# Nanobody candidates against a Stappiaceae xylose isomerase

The target is a xylose isomerase from Stappiaceae; the sequence used may be one domain of it.

Target: MQDIISIQLYSLRDYGNLARQLETLASIGFNHVETIGSHLANAAETRSLLDQHGMTAPSGHVGLADLRERFDWVADQAAAIGISQLYMPAVPPGEREGMPADYWRKLGVELGEMAVRLKSRNIDLGYHNHHWELFPCADGAIPFDLLIEASAGSPLTIEADLAWLVRGGADPLAWMAKHKDRLSAIHVKDIAPQGENLDEDGWANVGAGTLDWPALHEAARSHGVRLMVLEHDKPADAAAFARQSYAYLTGLSGEAAKTSRSA

Starting nanobody, numbered sequentially along the chain: QVQLVESGGGLVQAGGSLRLSCAASGSISSINEMGWYRQAPGKQRDFLAVIYIGGSTSYADSVKGRFTISRDNAKNTAYLQMNSLKVEDTAVYYCAAFSFASPRGYYWGQGTQVTVSS

The predicted pose of the binder on its target:
């Protein structure tokens, strides 16, 4: 099976409007994007622009408040765009550090129940991590583990952000192996050497940083992941980020296809 | 490791301003995030603002427009400019920092008292 190479549109938030973003991405060769909440709020316009460029949005990010307060609206907007995988990427800022273990268990139960409900709407719901889910609670329990355990038996999936796992002190290879049955997508991001790219919060274009993406890409594929979503949270040049990272990832995907056919 | 020292707290009348400083020292070559929190008696610690090493910021809704976070990377110091202060802003204010080199959680300062009188 071929990779689905996508890009999180948050990376281009300062690069013109959506029409310009999609035009540029199409000229680079992207066929897929991942939406953010503003696109979900404007589903008809978002769908029209995607159609104009022959693009699709297999995934989108959605806020926790919208899931809680406007659940049916979220499902309707996602369906209108053509999103089949929604990911909740962040709890509110005040709930990221120092919360008790029970907070994360309750969140896991809640998201698991929402995932069941969205499944009936032909939408998979998952969680997208940052680094704070790896900081131990007062009793030593890890928030990310608690959330995953508490959602056991539900269809809740994970879009694993491997660079954020590294920033949270985890080994992304070990993490993916441990949670392989939940993986439905990964974010493909890279980290500059310490002290470099400070104007970009230490991020790098994919392939220009320190992460072993050949190994990470192969591991994700071995666990059945095909949705590979590029991201850079603060690119100095968003178009260059998109072009360079697309070229790098398509190179990895091309080598994986050759290896699969030769075996 | 990293030590954080807050300063600039004190007593101020409602409507007034204060500027808090948080100076970081120790093994500090990679302080990636610096932030401000506060805790009033009997309440949970509340997030206020964070600034990343590249200058990006995020604010709690309750202080957006009134508080401004900034940092001086050369001095390893973060600042919180607090304008239009209200009695409800009375709390102990804490500085926090996060480093990729020590990714087990945030470093915390000891806090500085801010008291807003009517």
């Amino acid at each position: 099976m071929q990779d689905i190479i996508s890009i999180q549109l948050y990376s281009l938030r300062d690069y013109g409007n959506l029409a310009r973003q999609l035009e540029t991405l199409a000229s680079i060769g992207f066929n897929h994007v991942e939406t953010i909440g503003s696109h979900l709020a404007n589903a008809a316009e978002t769908r029209s622009l995607l159609d104009q460029h022959g693009m699709t949005a297999p995934s989108g990010h959605v806020g926790l408040a919208d899931l809680r307060e406007r659940f049916d609206w979220v499902a309707d907007q996602a369906a209108a765009i053509g999103i089949s995988q929604l990911y909740m990427p962040a709890v509110p800022p005040g709930e990221r550090e120092g919360m008790p273990a029970d907070y994360w268990r309750k969140l896991g139960v809640e998201l698991g129940e929402m995932a069941v409900r969205l499944k009936s709407r032909n939408i998979d719901l998952g969680y997208h991590n940052h680094h704070w889910e790896l900081f131990p609670c007062a009793d030593g329990a890890i928030p990310f583990d608690l959330l995953i355990e508490a959602s056991a038996g539900s269809p809740l999936t994970i879009e694993a952000d491997l660079a954020w796992l590294v920033r949270g002190g985890a080994d992304p290879l070990a993490w993916m192996a441990k949670h392989k049955d939940r993986l439905s997508a990964i974010h493909v991001k890279d980290i500059a050497p310490q002290g470099e790219n400070l104007d970009e919060d230490g991020w790098a274009n994919v392939g220009a940083g320190t992460l072993d993406w050949p190994a990470l890409h192969e591991a994700a594929r071995s666990h059945g992941v095909r949705l590979m979503v590029l991201e850079h949270d603060k690119p100095a040049d968003a178009a260059a980020f998109a072009r360079q990272s697309y070229a790098y990832l398509t190179g990895l995907s091309g080598e994986a296809a050759k290896t699969s056919r030769s075996a | 490791q990293v030590q954080l020292v807050e300063s600039g707290g004190g007593l101020v009348q409602a409507g007034g301003s204060l500027r808090l400083s948080c100076a970081a020292s120790g093994s500090i070559s990679s302080i990636n995030e610096m932030g401000w929190y506060r805790q009033a008696p009997g309440k949970q610690r509340d997030f206020l603002a964070v600034i990343y090493i590249g200058g990006s910021t995020s604010y709690a809704d309750s202080v957006k427009g009134r508080f401004t976070i900034s940092r001086d990377n050369a001095k390893n110091t973060a600042y919180l400019q607090m304008n239009s202060l209200k009695v409800e802003d009375t709390a102990v204010y804490y500085c926090a920092a996060f480093s990729f080199a020590s990714p087990r959680g945030y470093y915390w300062g000891q806090g500085t008292q801010v008291t807003v009188s009517s």

Both the structures and the binding changes described here are computed predictions, and none of them has been measured.

## CDR3 at residues 98, 100 and 105

The first candidate carried the substitution Gly105Ala. Gly105 sits in CDR3 and made only marginal contact with the target's Phe135. The candidate ranked worse than the starting design, which stayed the baseline. The model did not place the variant reliably, so its new contacts are unknown. One possible reason is that even a methyl group is too much bulk here.

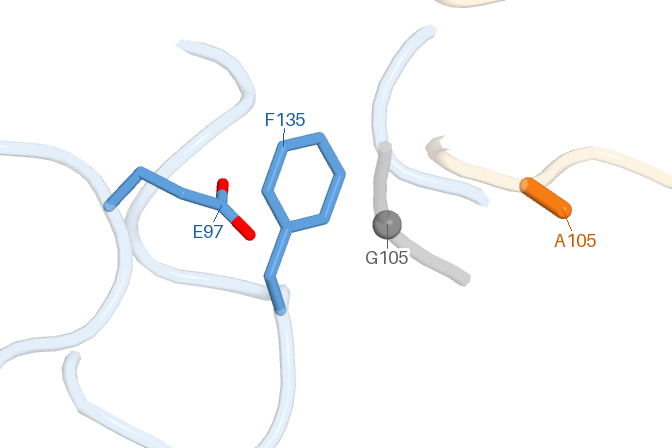
Gly105Ala laid onto the earlier design's pose, with the old residue in gray, the new side chain in orange, and the target's Glu97 and Phe135 in blue. Dashes in these pictures mark polar contacts in a single prediction; only those that persist from model to model count as bonds in the text.

The next candidate combined Phe100Ile with Gly105Asn, both in CDR3. Phe100 lay against the target's Arg167, while Gly105 was again only at the edge of Phe135. Together they were predicted to bind worse, and the baseline did not change. No dependable pose came out for this pair either. Ile100 offers less surface than Phe and no aromatic ring, but the result cannot be assigned to one substitution.

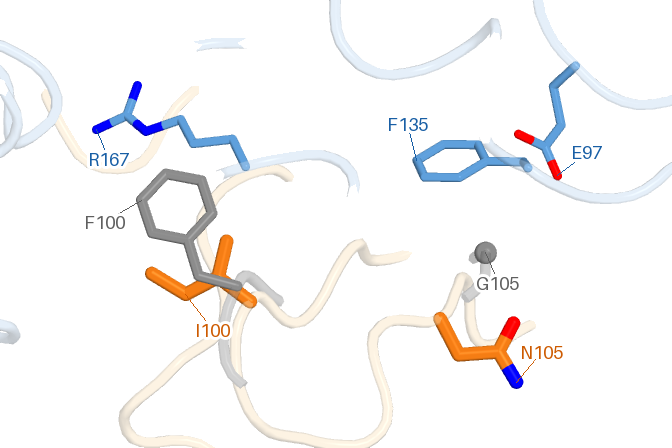
Phe100Ile and Gly105Asn laid onto the earlier design's pose, with the target's Glu97, Phe135 and Arg167.

Phe98Ile was then tried alone. Phe98, also in CDR3, rested on the target's His131 and Phe135. This candidate ranked far better and became the new baseline. Ile98 kept both of those contacts, and Ile53 in CDR2 now also reached the target's Asp201. The smaller side chain may let the two loops settle together more easily, although the contacts alone hardly explain so large a gain.

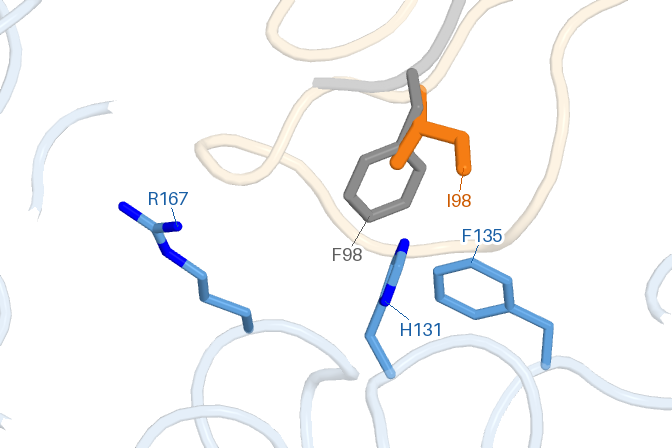
Phe98Ile, with the target's His131, Phe135 and Arg167.

## CDR2 near Asp201 and CDR3 near Phe135

Ile53Tyr changed the CDR2 residue that touched the target's Leu198 and Asp201. It was predicted to bind much worse, so Ile53 was kept. Tyr53 still met Leu198 but lost Asp201. Its greater bulk probably suits this spot less well than the compact, nonpolar Ile.

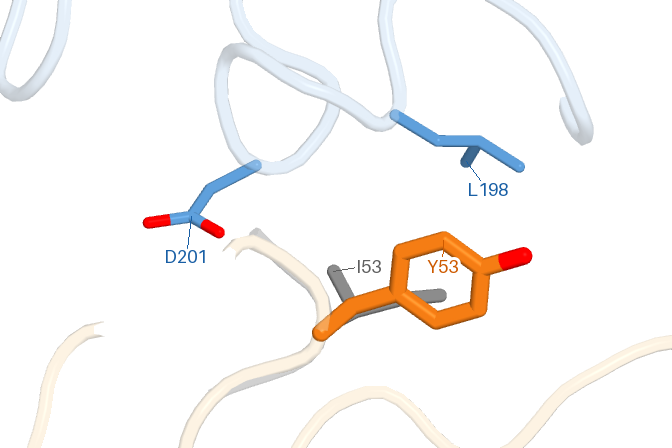
Ile53Tyr, with the target's Leu198 and Asp201.

Another candidate paired Ile98Phe, a return to the original residue, with Tyr106Leu. In the baseline, Ile98 sat on the target's His131 and Phe135, and Tyr106, near the end of CDR3, covered Glu97 and Phe135. The pair ranked worse and was not carried forward. Both new residues touched the same target residues as before, so the contact pattern does not explain the loss. Restoring Phe98 would be expected to cost something, given the earlier gain from removing it, but the share due to Leu106 is unknown.

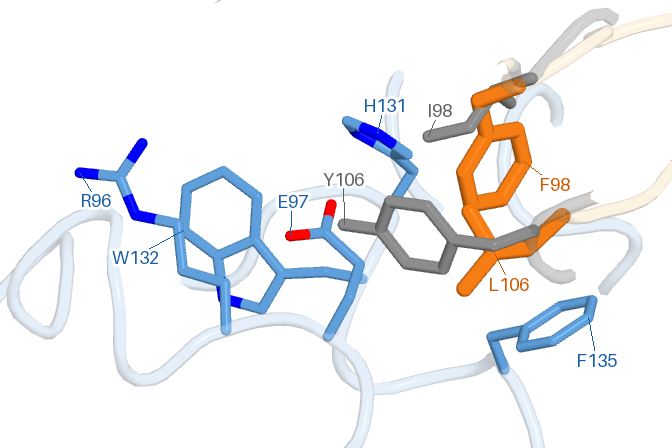
Ile98Phe and Tyr106Leu, with the target's Arg96, Glu97, His131, Trp132 and Phe135.

Gly54Asn and Phe100Gly came next as a pair. Gly54, in CDR2, used its backbone to hydrogen-bond with the target's Asp201 and Lys234; Phe100 lay against His131, Trp164 and Arg167. The candidate was predicted to bind far worse, leaving the baseline as it was. Its pose was not reliable. Gly100 has no side chain with which to replace the lost Phe contacts, while Asn54 adds bulk at a glycine, and either change could have done the damage.

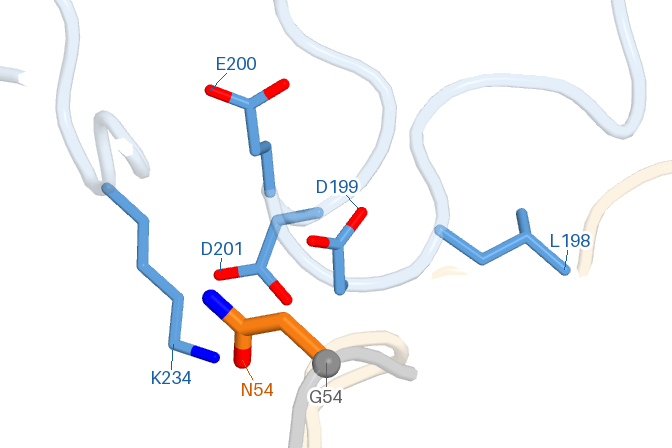
Gly54Asn laid onto the earlier design's pose, with the target's Leu198, Asp199, Glu200, Asp201 and Lys234.

Ser56Thr and Ile98Gln were also made together. Ser56, in CDR2, was only loosely near the target's Asp201 and Lys234, and Ile98 still covered His131 and Phe135. This candidate ranked better, and both substitutions entered the baseline. Thr56 hydrogen-bonded to Asp201. Gln98 stayed against Phe135, gave up His131, and formed a hydrogen bond to the backbone of Arg167. Elsewhere, the binder's Arg45 formed a salt bridge with Glu97 and Arg104 hydrogen-bonded to the backbones of Gly168 and Gly169, while Phe100 lost His131 and Trp164. The added polar contacts plausibly outweighed the lost ones, but the two substitutions were not separated.

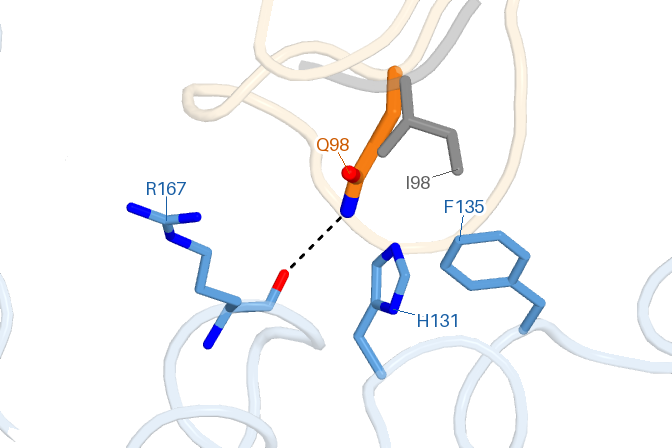
Ile98Gln, with the target's His131, Phe135 and Arg167.

## The two loops at Gly168 and Asp201

Arg104Ser tested the CDR3 arginine whose side chain hydrogen-bonded to the backbones of the target's Gly168 and Gly169 and also lay on Gly169. It ranked far worse, and Arg104 was retained. Ser104 came only marginally close to Phe135, Pro136 and Gly168, and the salt bridge between the binder's Arg45 and the target's Glu97 disappeared as well. Serine is probably too short to replace arginine's reach.

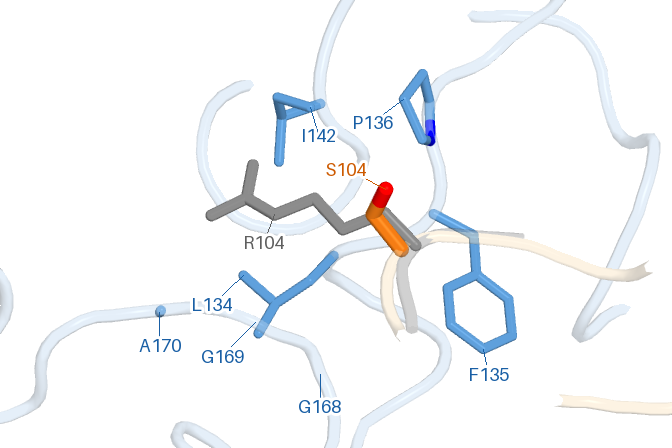
Arg104Ser, with the target's Leu134, Phe135, Pro136, Ile142, Gly168, Gly169 and Ala170.

With Gly54Pro, the substitution fell on a CDR2 glycine whose backbone hydrogen-bonded to the target's Leu198, Asp201 and Lys234. The candidate was predicted to bind much worse and the baseline held. The model gave no trustworthy placement. A proline backbone has no N–H to offer and is more rigid than glycine's, which may be incompatible with this set of bonds.

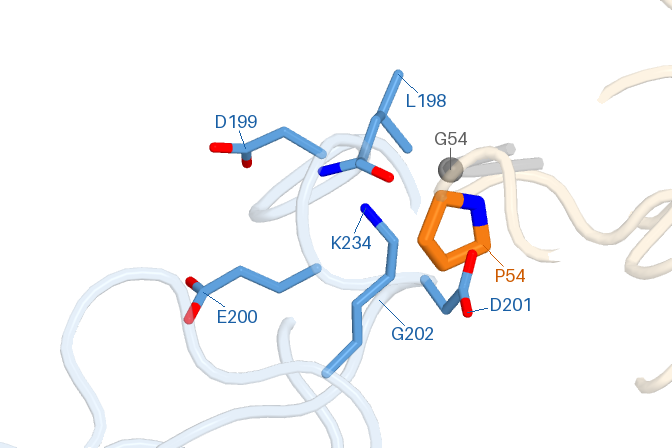
Gly54Pro laid onto the earlier design's pose, with the target's Leu198, Asp199, Glu200, Asp201, Gly202 and Lys234.

Ser58Asn and Pro103Asp were combined in another candidate. Ser58, in CDR2, was at the fringe of the target's Pro93, whereas Pro103, in CDR3, sat on Gly168 and Gly169. The pair ranked far worse and was dropped. Its contacts could not be modelled with confidence. Asp103 puts a charge where a nonpolar residue had been, a plausible cause, but Asn58 cannot be ruled out.

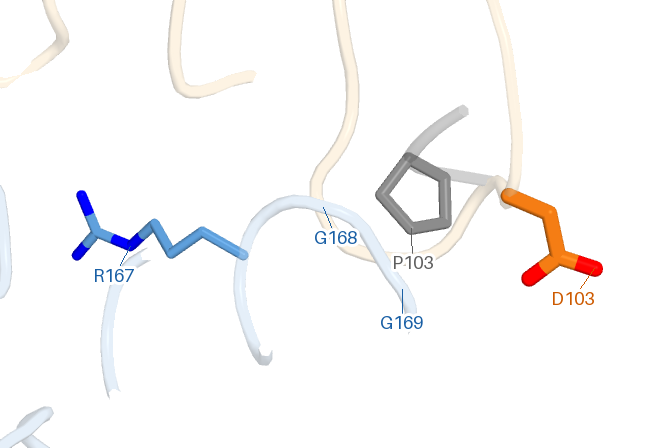
Pro103Asp laid onto the earlier design's pose, with the target's Arg167, Gly168 and Gly169.

## The CDR2 turn and the Glu97 contact

Ile53Trp was joined with Gly105Tyr. Ile53 touched the target's Leu198 and Asp201, and Gly105 was still only near Phe135. Prediction put this candidate far below the baseline, which was unchanged. No reliable pose was available. Both substitutions place a large aromatic ring where a smaller residue had been, so crowding at either position is a reasonable suspicion.

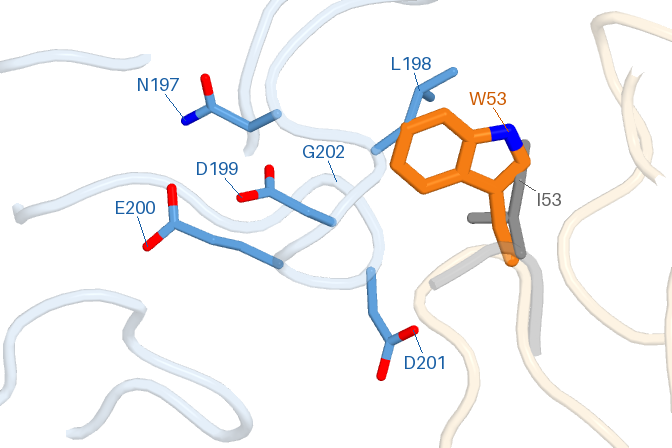
Ile53Trp laid onto the earlier design's pose, with the target's Asn197, Leu198, Asp199, Glu200, Asp201 and Gly202.

Ile53Lys changed the same CDR2 position on its own, replacing the contacts with the target's Leu198 and Asp201. It, too, was predicted to bind far worse, and Ile53 remained. The pose was again uncertain. Lysine could in principle attract Asp201, but its long, charged chain is probably a poor substitute for Ile beside Leu198.

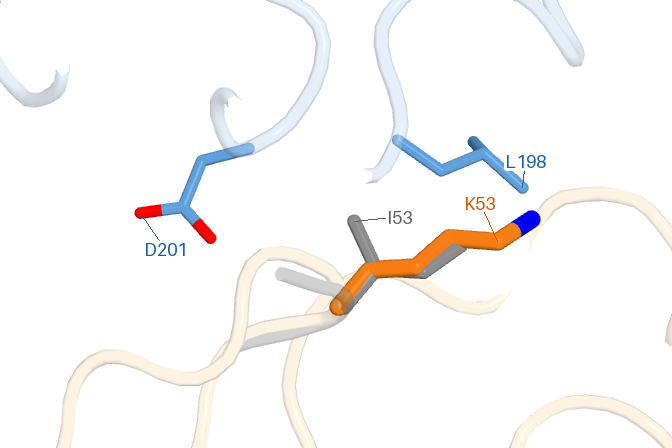
Ile53Lys laid onto the earlier design's pose, with the target's Leu198 and Asp201.

Gly55His and Tyr106Lys were tried together. Gly55, in CDR2, was just within reach of the target's Asp201, while Tyr106 covered Glu97 and Phe135. The candidate ranked far worse and was set aside. Lys106 formed a salt bridge with Glu97 but lost Phe135; His55 was only loosely near Asp201 and Lys234. The Arg45 salt bridge to Glu97, Gln98's bond to Arg167 and Arg104's bond to Gly169 were also lost, and the binder's Glu33 came close to the like-charged Glu97. One new charge pair probably could not offset these losses, whichever substitution caused them.

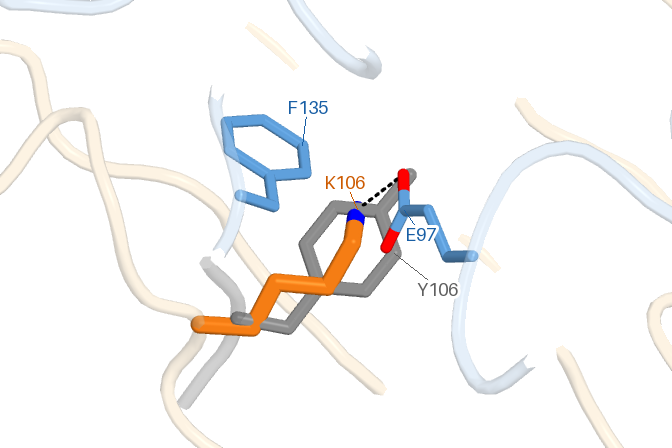
Tyr106Lys, with the target's Glu97 and Phe135.

## CDR2 flanks and residue 100

Tyr52Phe and Phe100Val formed the next pair. Tyr52, in CDR2, had only slight contact with the target's His131, Trp164 and Asp201, and Phe100 lay on Arg167. Together they ranked better and became part of the baseline. Phe52 now sat firmly against Trp164 and Asp201, Val100 moved to Gln194, and the backbone of the binder's Ser29 hydrogen-bonded to Gln194. The closer aromatic contact with Trp164 may have helped, but the effect of each substitution remains unresolved.

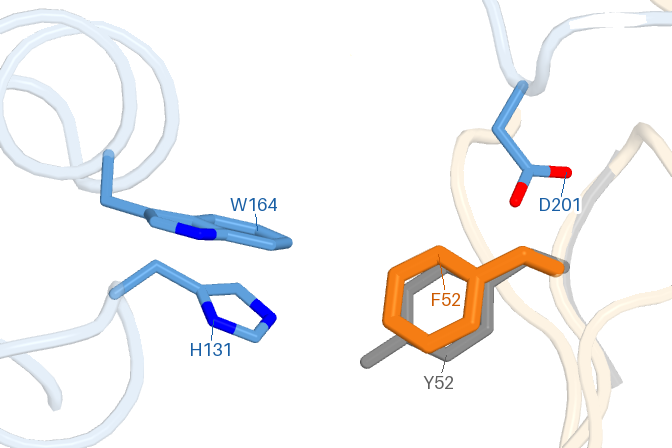
Tyr52Phe, with the target's His131, Trp164 and Asp201.

Tyr59Lys altered a residue at the far end of CDR2 that had only passing contact with the target's Pro93. It ranked about the same, and the baseline kept Tyr59. Lys59 was just as peripheral, which fits the lack of a clear change.

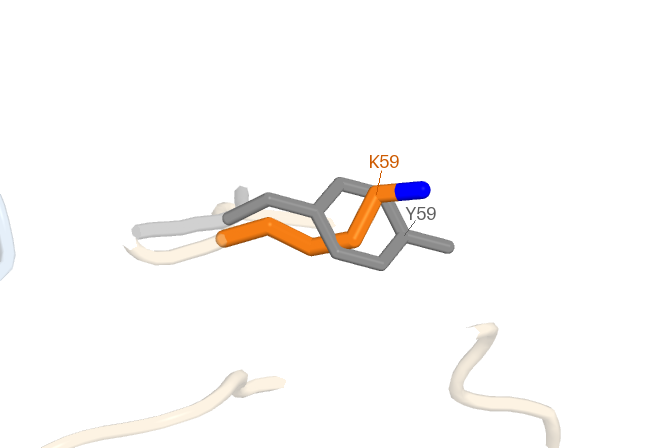
Tyr59Lys, with no target residue close enough to be drawn.

Val100Glu replaced the CDR3 valine that rested on the target's Gln194. The candidate was predicted to bind much worse, so Val100 stayed. Glu100 did form a salt bridge with Arg167, and Ser29 and Ser30 kept the binder in contact with Gln194, while Gly55 gained a backbone hydrogen bond to Asp201. Against that, Arg45 lost its salt bridge with Glu97. These contacts do not fully explain the size of the drop.

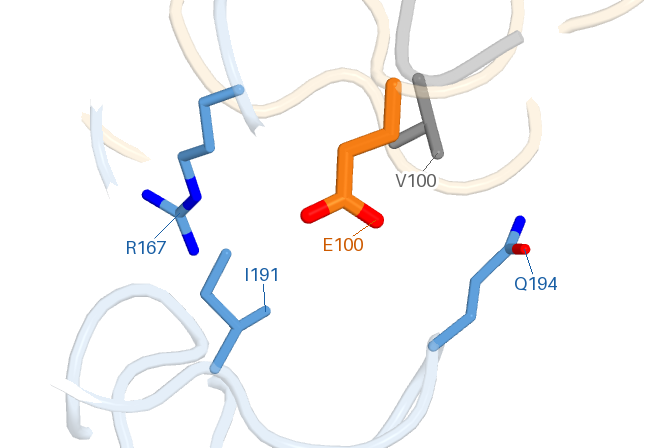
Val100Glu, with the target's Arg167, Ile191 and Gln194.

Gly54Ala added a single methyl group to the CDR2 glycine whose backbone bonded to the target's Leu198, Asp201 and Lys234. It ranked far worse, and Gly54 was kept. No dependable pose was obtained. Even this small side chain may not fit while those backbone bonds are maintained.

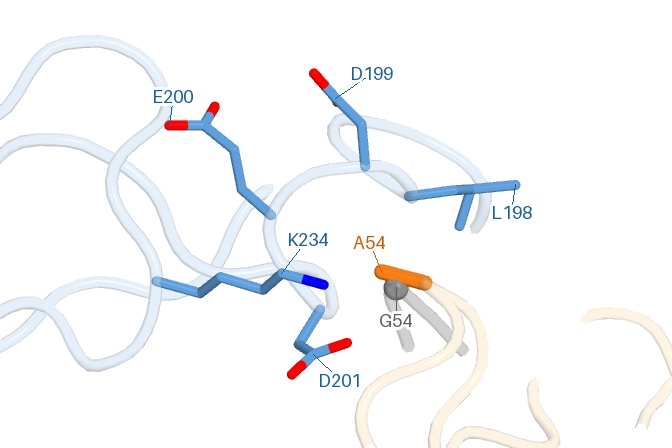
Gly54Ala laid onto the earlier design's pose, with the target's Leu198, Asp199, Glu200, Asp201 and Lys234.

The best design overall was therefore the baseline with Phe52, Thr56, Gln98 and Val100, predicted to bind far better than the starting nanobody.

Final nanobody: QVQLVESGGGLVQAGGSLRLSCAASGSISSINEMGWYRQAPGKQRDFLAVIFIGGTTSYADSVKGRFTISRDNAKNTAYLQMNSLKVEDTAVYYCAAQSVASPRGYYWGQGTQVTVSS

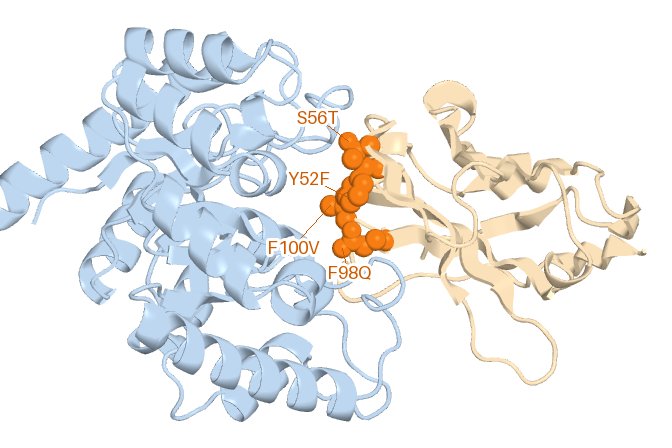
The whole final complex, with the target in pale blue, the binder in pale orange, and side chains that differ from the start as orange spheres.

## What this target wants from a binder

The predictions favor a CDR2 that keeps glycine at 54, where its backbone can bond to the target's Leu198, Asp201 and Lys234; Ala and Pro each failed alone in the model. Position 53 favors Ile against Leu198 and Asp201, with Tyr and Lys both much worse. Phe52 beside Trp164 and Thr56 bonded to Asp201 look useful, though each arrived with another substitution.

In CDR3, position 98 favors something other than Phe. Ile gave a large predicted gain alone, and Gln, which can also bond to the Arg167 backbone, ranked better still alongside Thr56. Arg104 appears important for reaching the backbones of Gly168 and Gly169. Val100 is preferred to Glu, despite the nearby Arg167. Gly105 is best left small. Tyr106 against Glu97 and Phe135, and Pro103 against Gly168, are sensible to keep, but their replacements were tested only in pairs.

Contacts from the binder's Glu33 to His131, Arg45 to Glu97, and Phe47 to Pro93 and Gly94 complete the modelled interface, but those residues were never varied. Position 59 seems tolerant. Above all, the predictions advise against adding bulk at the CDR2 turn, or trading established contacts for a single new salt bridge.